A glutamate on a helix lies at the heart of this site, caught between an arginine and a phenylalanine of the starting antibody Fv. It belongs to the target, a DUF305 domain-containing protein from Caulifigura coniformis. All structures here are modeled, so every binding effect is a prediction rather than a measurement.

Target: MVKSMSEMNDMMAKHLGKKDPEFEKRFIDLMIPHHEGAVVMAQQALKEANRPELKKMAEEIIAAQEKEIEQLKKWRRDWYGQKQP

Starting Fv: VH: DVQLQESGPSLVKPSQTLSLTCSVTGDSVKNIDLSWIRKFPGNRLEYMGYVFNDGSPFYNPSLKSRISITRDTSKNQYYLDLNSVTTEDTATYYCANWPLTYWGQGTLVTVSA VL: DIVLTQSPATLSVTPGNSVSLSCRASQSVRNKLHWYQQKSHESPRLLIKFASILESGIPSRFSGSGSGTDFTLSINSVETEDFGMYFCQQNHDMLRTFGGGTKLEIK

Structure prediction before any mutation:
């Protein structure tokens, strides 16, 4: 059966779990694809929606979420991966 | 609307530091994902670096030890410093906001003895 | 580094005809591929974002397609104002990179 979006959000929260040495890493690794999903939805809205108000909101979602994805990726690399300058 | 304008010297001698300013109007530098990009003779574009939300920079590894990107929120300006330049750093330099919708007009910097 | 290879290097076209420009990535960039136009003595201009989304204010004769490693910019019925350089750019990696460009020129 297809899971509802609410059930998927609940699964993410359960997988994130409680404090341990890997908590911040799990947060980053879960939050990036979650944000990418929002970006995909907003991109589809830019292509298919008719209402300019919704298109404007989609542009704002893309802009904000992309910045956060970039930030999360940087922290992922700095804290757990190869360093960049 | 956001406007970006580069300023600085047009001629720099080898081994010196190239220093450029990007002046931002229409929004705060804290809200801008500002990038520095250069275009070499022959039309090759290079992404030099940019700044993350937390204010920390990303630098192209090819420039790692020579590049610095900083900002001054009170003046609403970003800065590029490129140390130890050679003639291969001759290029037109741009500041732009990501996803590169607003670009400055560009400034040609020639590195020559 | 993700290398973006644009082809052809130069494309000659008679106004009114349609063209396609190619950008190939050395590894998947998903849809994080963007197209820019740069005319002589101008700053680059964003045309297409996220492979296929037309930027506001850009004529509808421009379109983009592809995902992963193979991307196409299409210009339907080229106009004289369209001649210039076209670049693809990716932000899938933290090191953002540009393609080498395609020069669109009058035949």
């Amino acid at each position: 059966m297809v899971k509802s979006m609410s059930e998927m959000n609940d699964m993410m929260a359960k997988h994130l779990g409680k404090k341990d040495p890997e908590f911040e890493k799990r947060f980053i690794d879960l939050m990036i694809p979650h944000h990418e999903g929002a970006v995909v939805m907003a991109q589809q809205a830019l292509k298919e929606a008719n209402r300019p108000e919704l298109k404007k909101m989609a542009e704002e979602i893309i802009a904000a979420q992309e910045k956060e994805i970039e930030q999360l990726k940087k922290w992922r690399r700095d804290w757990y991966g190869q360093k960049q300058p | 609307d956001v406007q970006l304008q580069e300023s600085g010297p047009s001629l720099v001698k080898p081994s010196q530091t190239l220093s450029l300013t990007c002046s931002v109007t229409g929004d705060s530098v804290k809200n801008i994902d500002l990038s520095w990009i250069r275009k070499f003779p022959g039309n090759r574009l290079e992404y030099m670096g940019y700044v993350f939300n937390d204010g920390s920079p990303f630098y192209n590894p090819s420039l790692k030890s020579r590049i610095s990107i900083t900002r001054d929120t009170s003046k609403n300006q970003y800065y590029l410093d490129l140390n130890s330049v050679t003639t291969e750093d001759t290029a037109t330099y741009y500041c732009a906001n990501w996803p590169l919708t607003y670009w400055g007009q560009g400034t040609l910097v020639t590195v020559s003895a | 580094d993700i290398v973006l290879t644009q082809s052809p290097a130069t494309l000659s076209v008679t106004p009114g005809n349609s063209v396609s420009l190619s950008c190939r990535a050395s590894q998947s960039v998903r849809n994080k591929l963007h197209w820019y136009q740069q005319k002589s003595h101008e700053s680059p201009r964003l045309l297409i974002k996220f492979a296929s989304i037309l930027e506001s204010g850009i004529p509808s004769r421009f379109s983009g397609s592809g995902s992963g490693t193979d991307f196409t910019l299409s210009i339907n019925s080229v106009e004289t104002e369209d001649f210039g350089m076209y670049f693809c750019q990716q932000n899938h990696d933290m090191l953002r990179t540009f393609g080498g460009g395609t020069k669109l020129e009058i035949k």

HC and LC mark the antibody's heavy and light chain residues, numbered sequentially along each chain; unmarked residues are the target's. Each candidate is compared with the parent, the best design so far.

## Candidate 1

Q: What happens with glycine in place of HC Asp33, histidine in place of HC Asn53 and threonine in place of LC Asn31?

A: Predicted binding is far weaker. In the parent, HC Asp33 grazes Lys67, HC Asn53 makes a backbone hydrogen bond with Gln71, and LC Asn31 hydrogen-bonds to Gln43. The candidate cannot be placed reliably on the target, so no single mutation can be blamed.

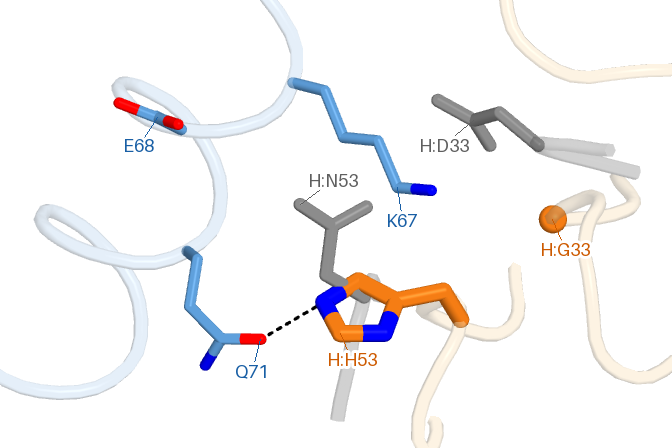
HC His53 and Gly33 near Lys67, Glu68 and Gln71, with old side chains gray, new ones orange and target residues blue. These views use one predicted model apiece and draw its polar contacts as dashes; a bond that most other predictions lack is treated as absent in the text.

## Candidate 2

Q: How about asparagine in place of HC Phe58, leucine in place of LC Asn31 and arginine in place of LC Lys49?

A: The set is computed to be unfavorable. HC Asn58 gains a hydrogen bond to Arg77, LC Leu31 trades its hydrogen bond for packing against Val39 and Gln43, and LC Arg49 loses lysine's salt bridge to Glu59. The antibody also shifts, giving up Gln71 contacts; these losses may outweigh the gains.

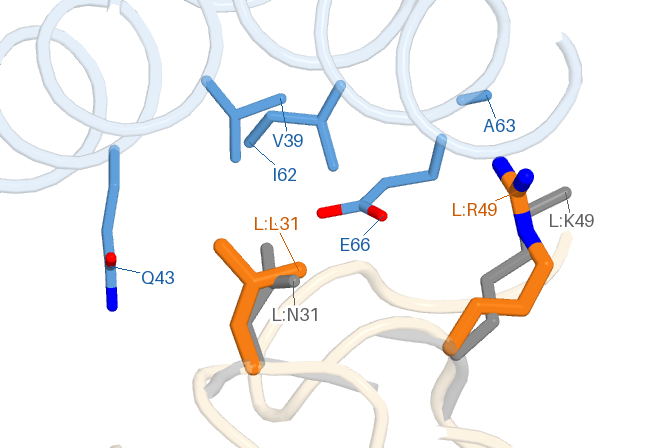
LC Leu31 and Arg49 near Val39, Gln43, Ile62, Ala63 and Glu66, with the parent overlaid on the new pose.

## Candidate 3

Q: What does phenylalanine in place of HC Pro57, in CDR-H2, do?

A: The candidate is predicted to bind more tightly and becomes the parent. Either residue only brushes Lys74, so the effect looks indirect, perhaps from relaxing proline's backbone constraint. HC Tyr50 now meets Glu70, and HC Phe52 and Trp98 meet Lys67, although some Gln71 and Lys74 contacts disappear.

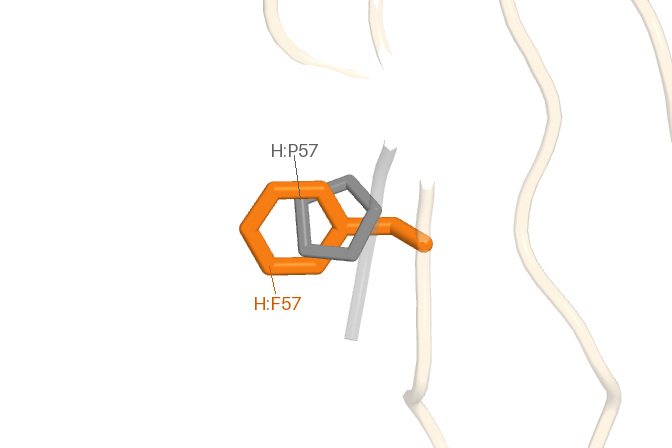
Phenylalanine in place of HC Pro57.

## Candidate 4

Q: And aspartate in place of LC Ser52, in CDR-L2?

A: This mutation is computed to be favorable and is kept. A hydrogen bond to Lys47 becomes a salt bridge, suggesting that this lysine prefers an opposite charge to a neutral hydroxyl.

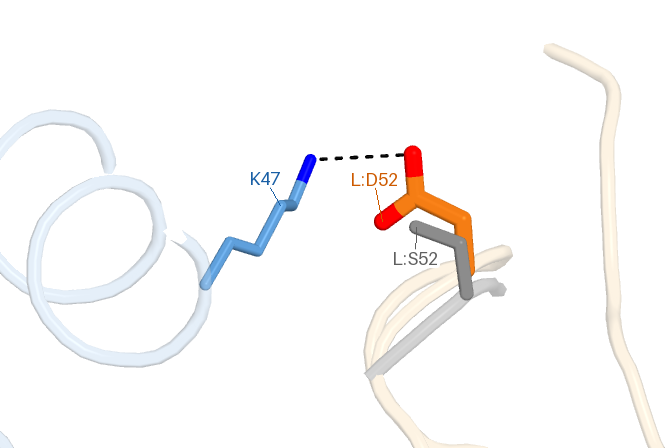
Aspartate in place of LC Ser52, beside Lys47.

## Candidate 5

Q: What follows from tryptophan in place of HC Phe52, valine in place of HC Ser56 and glutamate in place of LC Arg96?

A: Binding is less likely, by the model. HC Trp52 adds packing against Gln71, and HC Val56 against Lys74, but LC Arg96's salt bridge to Glu70 vanishes, as do several contacts elsewhere. Reversing the charge of Glu70's partner is a plausible cause, though it is not tested alone.

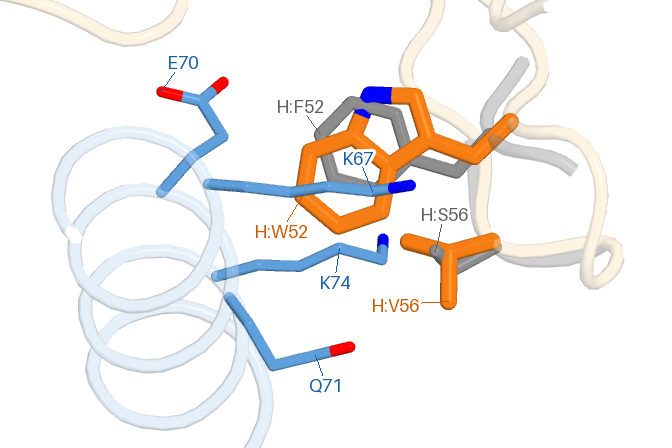
HC Trp52 and Val56 with Lys67, Glu70, Gln71 and Lys74.

## Candidate 6

Q: What about asparagine in place of HC Asp54, methionine in place of HC Ser56 and serine in place of LC Asn91?

A: Tighter binding is predicted, and all three carry forward. The old residues only skim the target. Now HC Asn54 hydrogen-bonds to Gln71 and HC Met56 lies across Glu70, Gln71 and Lys74, whose carbon stems offer a nonpolar surface. LC Ser91 makes no lasting contact. The credit belongs to the set.

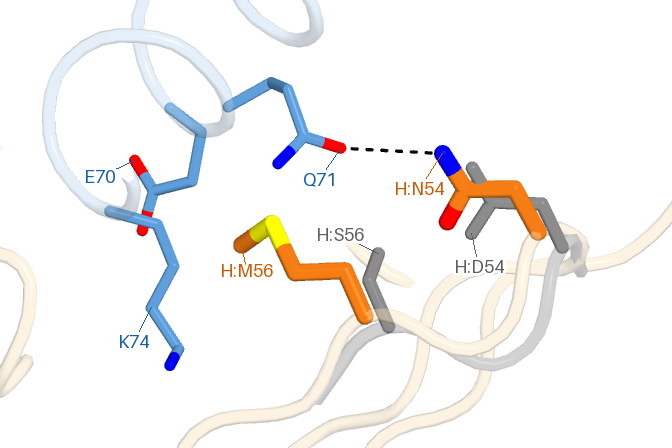
HC Met56 and Asn54 with Glu70, Gln71 and Lys74.

## Candidate 7

Q: How do serine in place of HC Met56, phenylalanine in place of HC Trp98 and serine in place of LC Asp52 fare?

A: They are computed to be strongly unfavorable. HC Ser56 swaps broad packing for a Gln71 hydrogen bond. In CDR-H3, HC Phe98 keeps Glu70 but loses Glu66 and Lys67. LC Ser52 undoes the Lys47 salt bridge from candidate 4. The losses probably add up.

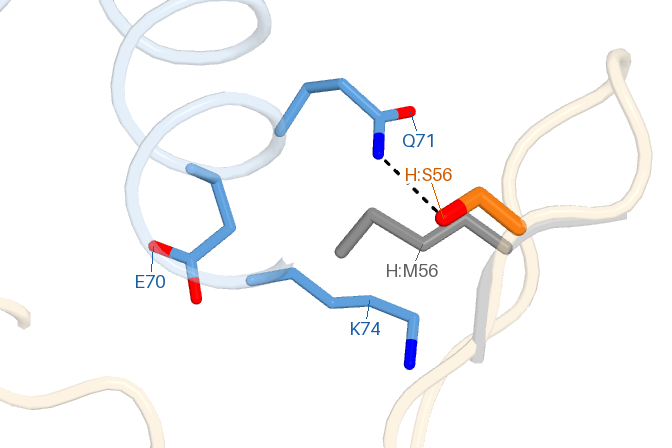
Serine in place of HC Met56, near Glu70, Gln71 and Lys74.

## Candidate 8

Q: What comes of phenylalanine in place of HC Met56?

A: This candidate is predicted to bind more weakly. The ring touches the same residues as methionine, but HC Tyr50 loses its Glu70 packing, and HC Asn53 and Asn54 lose hydrogen bonds to Lys67 and Gln71. Rigid bulk may unsettle the loop.

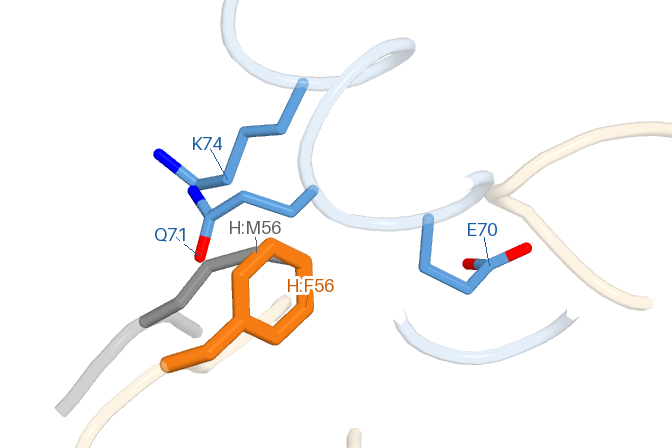
HC Phe56 with Glu70, Gln71 and Lys74.

## Candidate 9

Q: Does leucine in place of HC Tyr50, in CDR-H2, matter?

A: Yes, the model makes binding less likely. Tyrosine both rests against Glu70 and hydrogen-bonds to it. Leucine hardly reaches it, probably because it is shorter and has no hydroxyl.

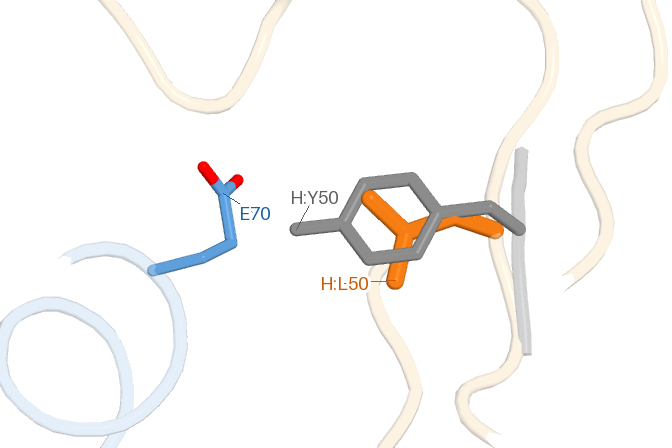
Leucine in place of HC Tyr50, near Glu70.

## Candidate 10

Q: And tyrosine in place of LC Phe50, in CDR-L2?

A: Predicted binding is about the same, so the parent stays. The ring still covers Gln43 and Ile62, while packing against Glu66 becomes a hydrogen bond, apparently an even trade.

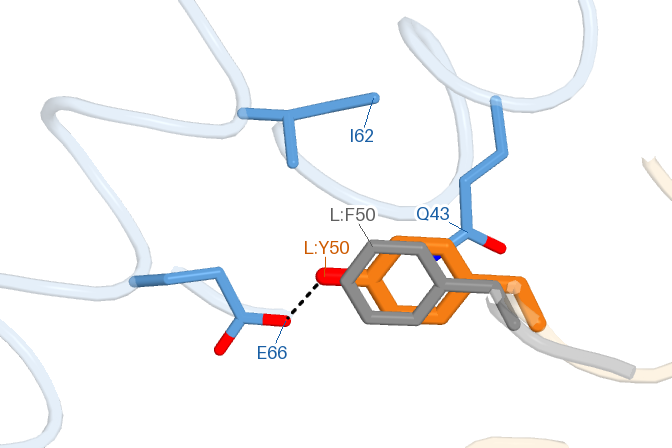
LC Tyr50 with Gln43, Ile62 and Glu66.

## Candidate 11

Q: What about tyrosine in place of LC Lys49, in the framework?

A: The mutation is computed to be unfavorable. The Glu59 salt bridge gives way to a glancing contact with Leu46, and LC Lys32 ends up near the like-charged Lys73. Both may contribute.

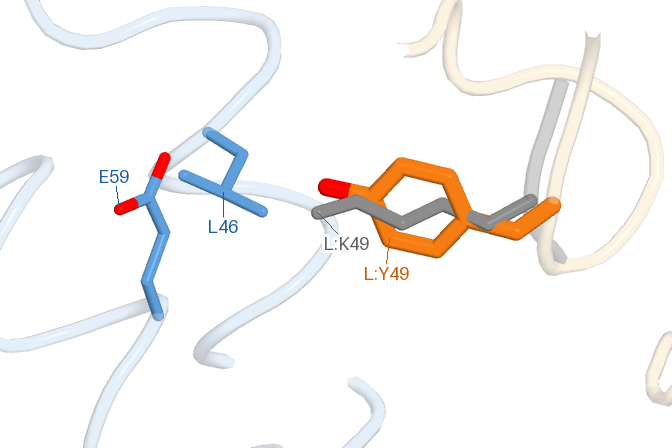
LC Tyr49 near Leu46 and Glu59.

## Candidate 12

Q: How does leucine in place of LC Ile53, in CDR-L2, fare?

A: It is computed to be roughly neutral and is not kept. Leucine retains Gln43 and Lys47 but loses Leu46. LC Lys49's bridge to Glu59 also goes, so losing that bridge may not fully explain candidate 11.

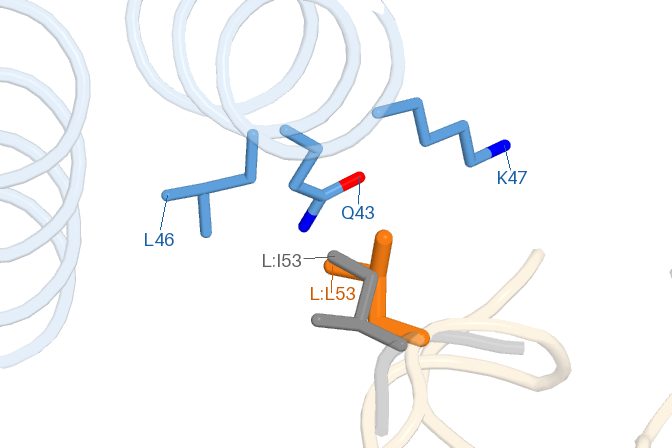
LC Leu53 near Gln43, Leu46 and Lys47.

## Candidate 13

Q: What does threonine in place of HC Met56 do?

A: Binding is about as likely, by the model, and methionine stays. Threonine gives up Glu70 but still lies against Gln71 and Lys74, and a new hydrogen bond to Gln71 may compensate.

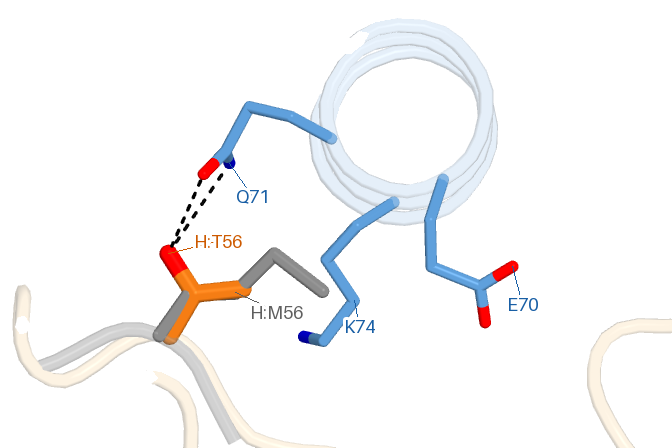
HC Thr56 with Glu70, Gln71 and Lys74.

## Candidate 14

Q: What happens with leucine in place of LC Phe50?

A: Weaker binding is predicted. Leucine keeps Gln43 and Ile62 and adds a backbone hydrogen bond with Gln43, but misses Glu66. Both aromatic residues reach that glutamate, which may be their advantage.

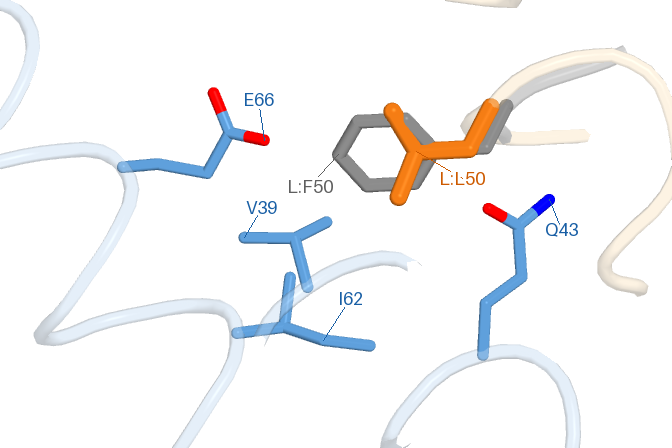
LC Leu50 near Val39, Gln43, Ile62 and Glu66.

## Candidate 15

Q: And aspartate in place of HC Asn53, in CDR-H2?

A: Computed binding is essentially unchanged, and the parent stands. A hydrogen bond to Lys67 becomes a salt bridge, perhaps adding little because HC Asp33 already pairs with that lysine.

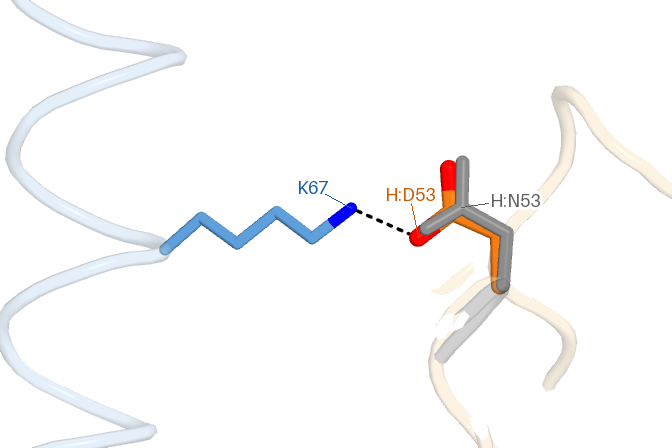
Aspartate in place of HC Asn53, beside Lys67.

## What the target wants

Candidate 6 is the best overall, predicted to bind far more tightly than the start. It carries HC Asn54, Met56 and Phe57, plus LC Asp52 and Ser91.

Final Fv: VH: DVQLQESGPSLVKPSQTLSLTCSVTGDSVKNIDLSWIRKFPGNRLEYMGYVFNNGMFFYNPSLKSRISITRDTSKNQYYLDLNSVTTEDTATYYCANWPLTYWGQGTLVTVSA VL: DIVLTQSPATLSVTPGNSVSLSCRASQSVRNKLHWYQQKSHESPRLLIKFADILESGIPSRFSGSGSGTDFTLSINSVETEDFGMYFCQQSHDMLRTFGGGTKLEIK

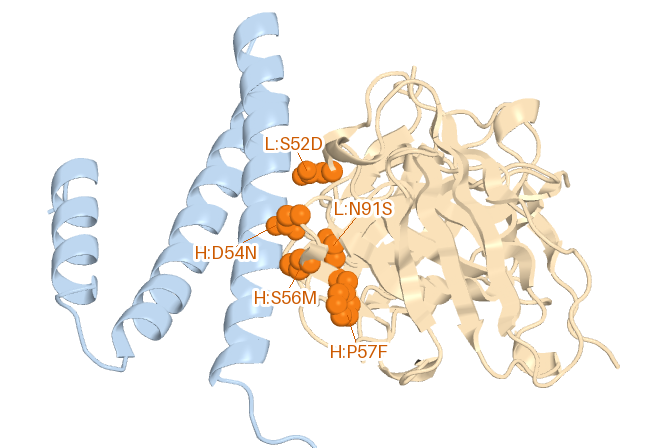
The final complex, with the target pale blue, the antibody pale orange and mutated side chains as orange spheres.

The predictions favor aromatic side chains against the helical stretch from Ile62 to Glu70: HC Tyr50, Phe52 and Trp98, and phenylalanine or tyrosine at LC 50. They also favor methionine or threonine at HC 56, and phenylalanine over proline at HC 57.

Around this packing, the favored design matches charges: LC Asp52 with Lys47, LC Lys49 with Glu59, LC Arg96 with Glu70, LC Lys32 with Glu36 and Glu66, and HC Asp33 with Lys67.

The model argues against leucine at position 50 of either chain, phenylalanine at HC 56 and tyrosine at LC 49. Less certainly, it discourages removing HC Asp33 or reversing the charge at LC 96.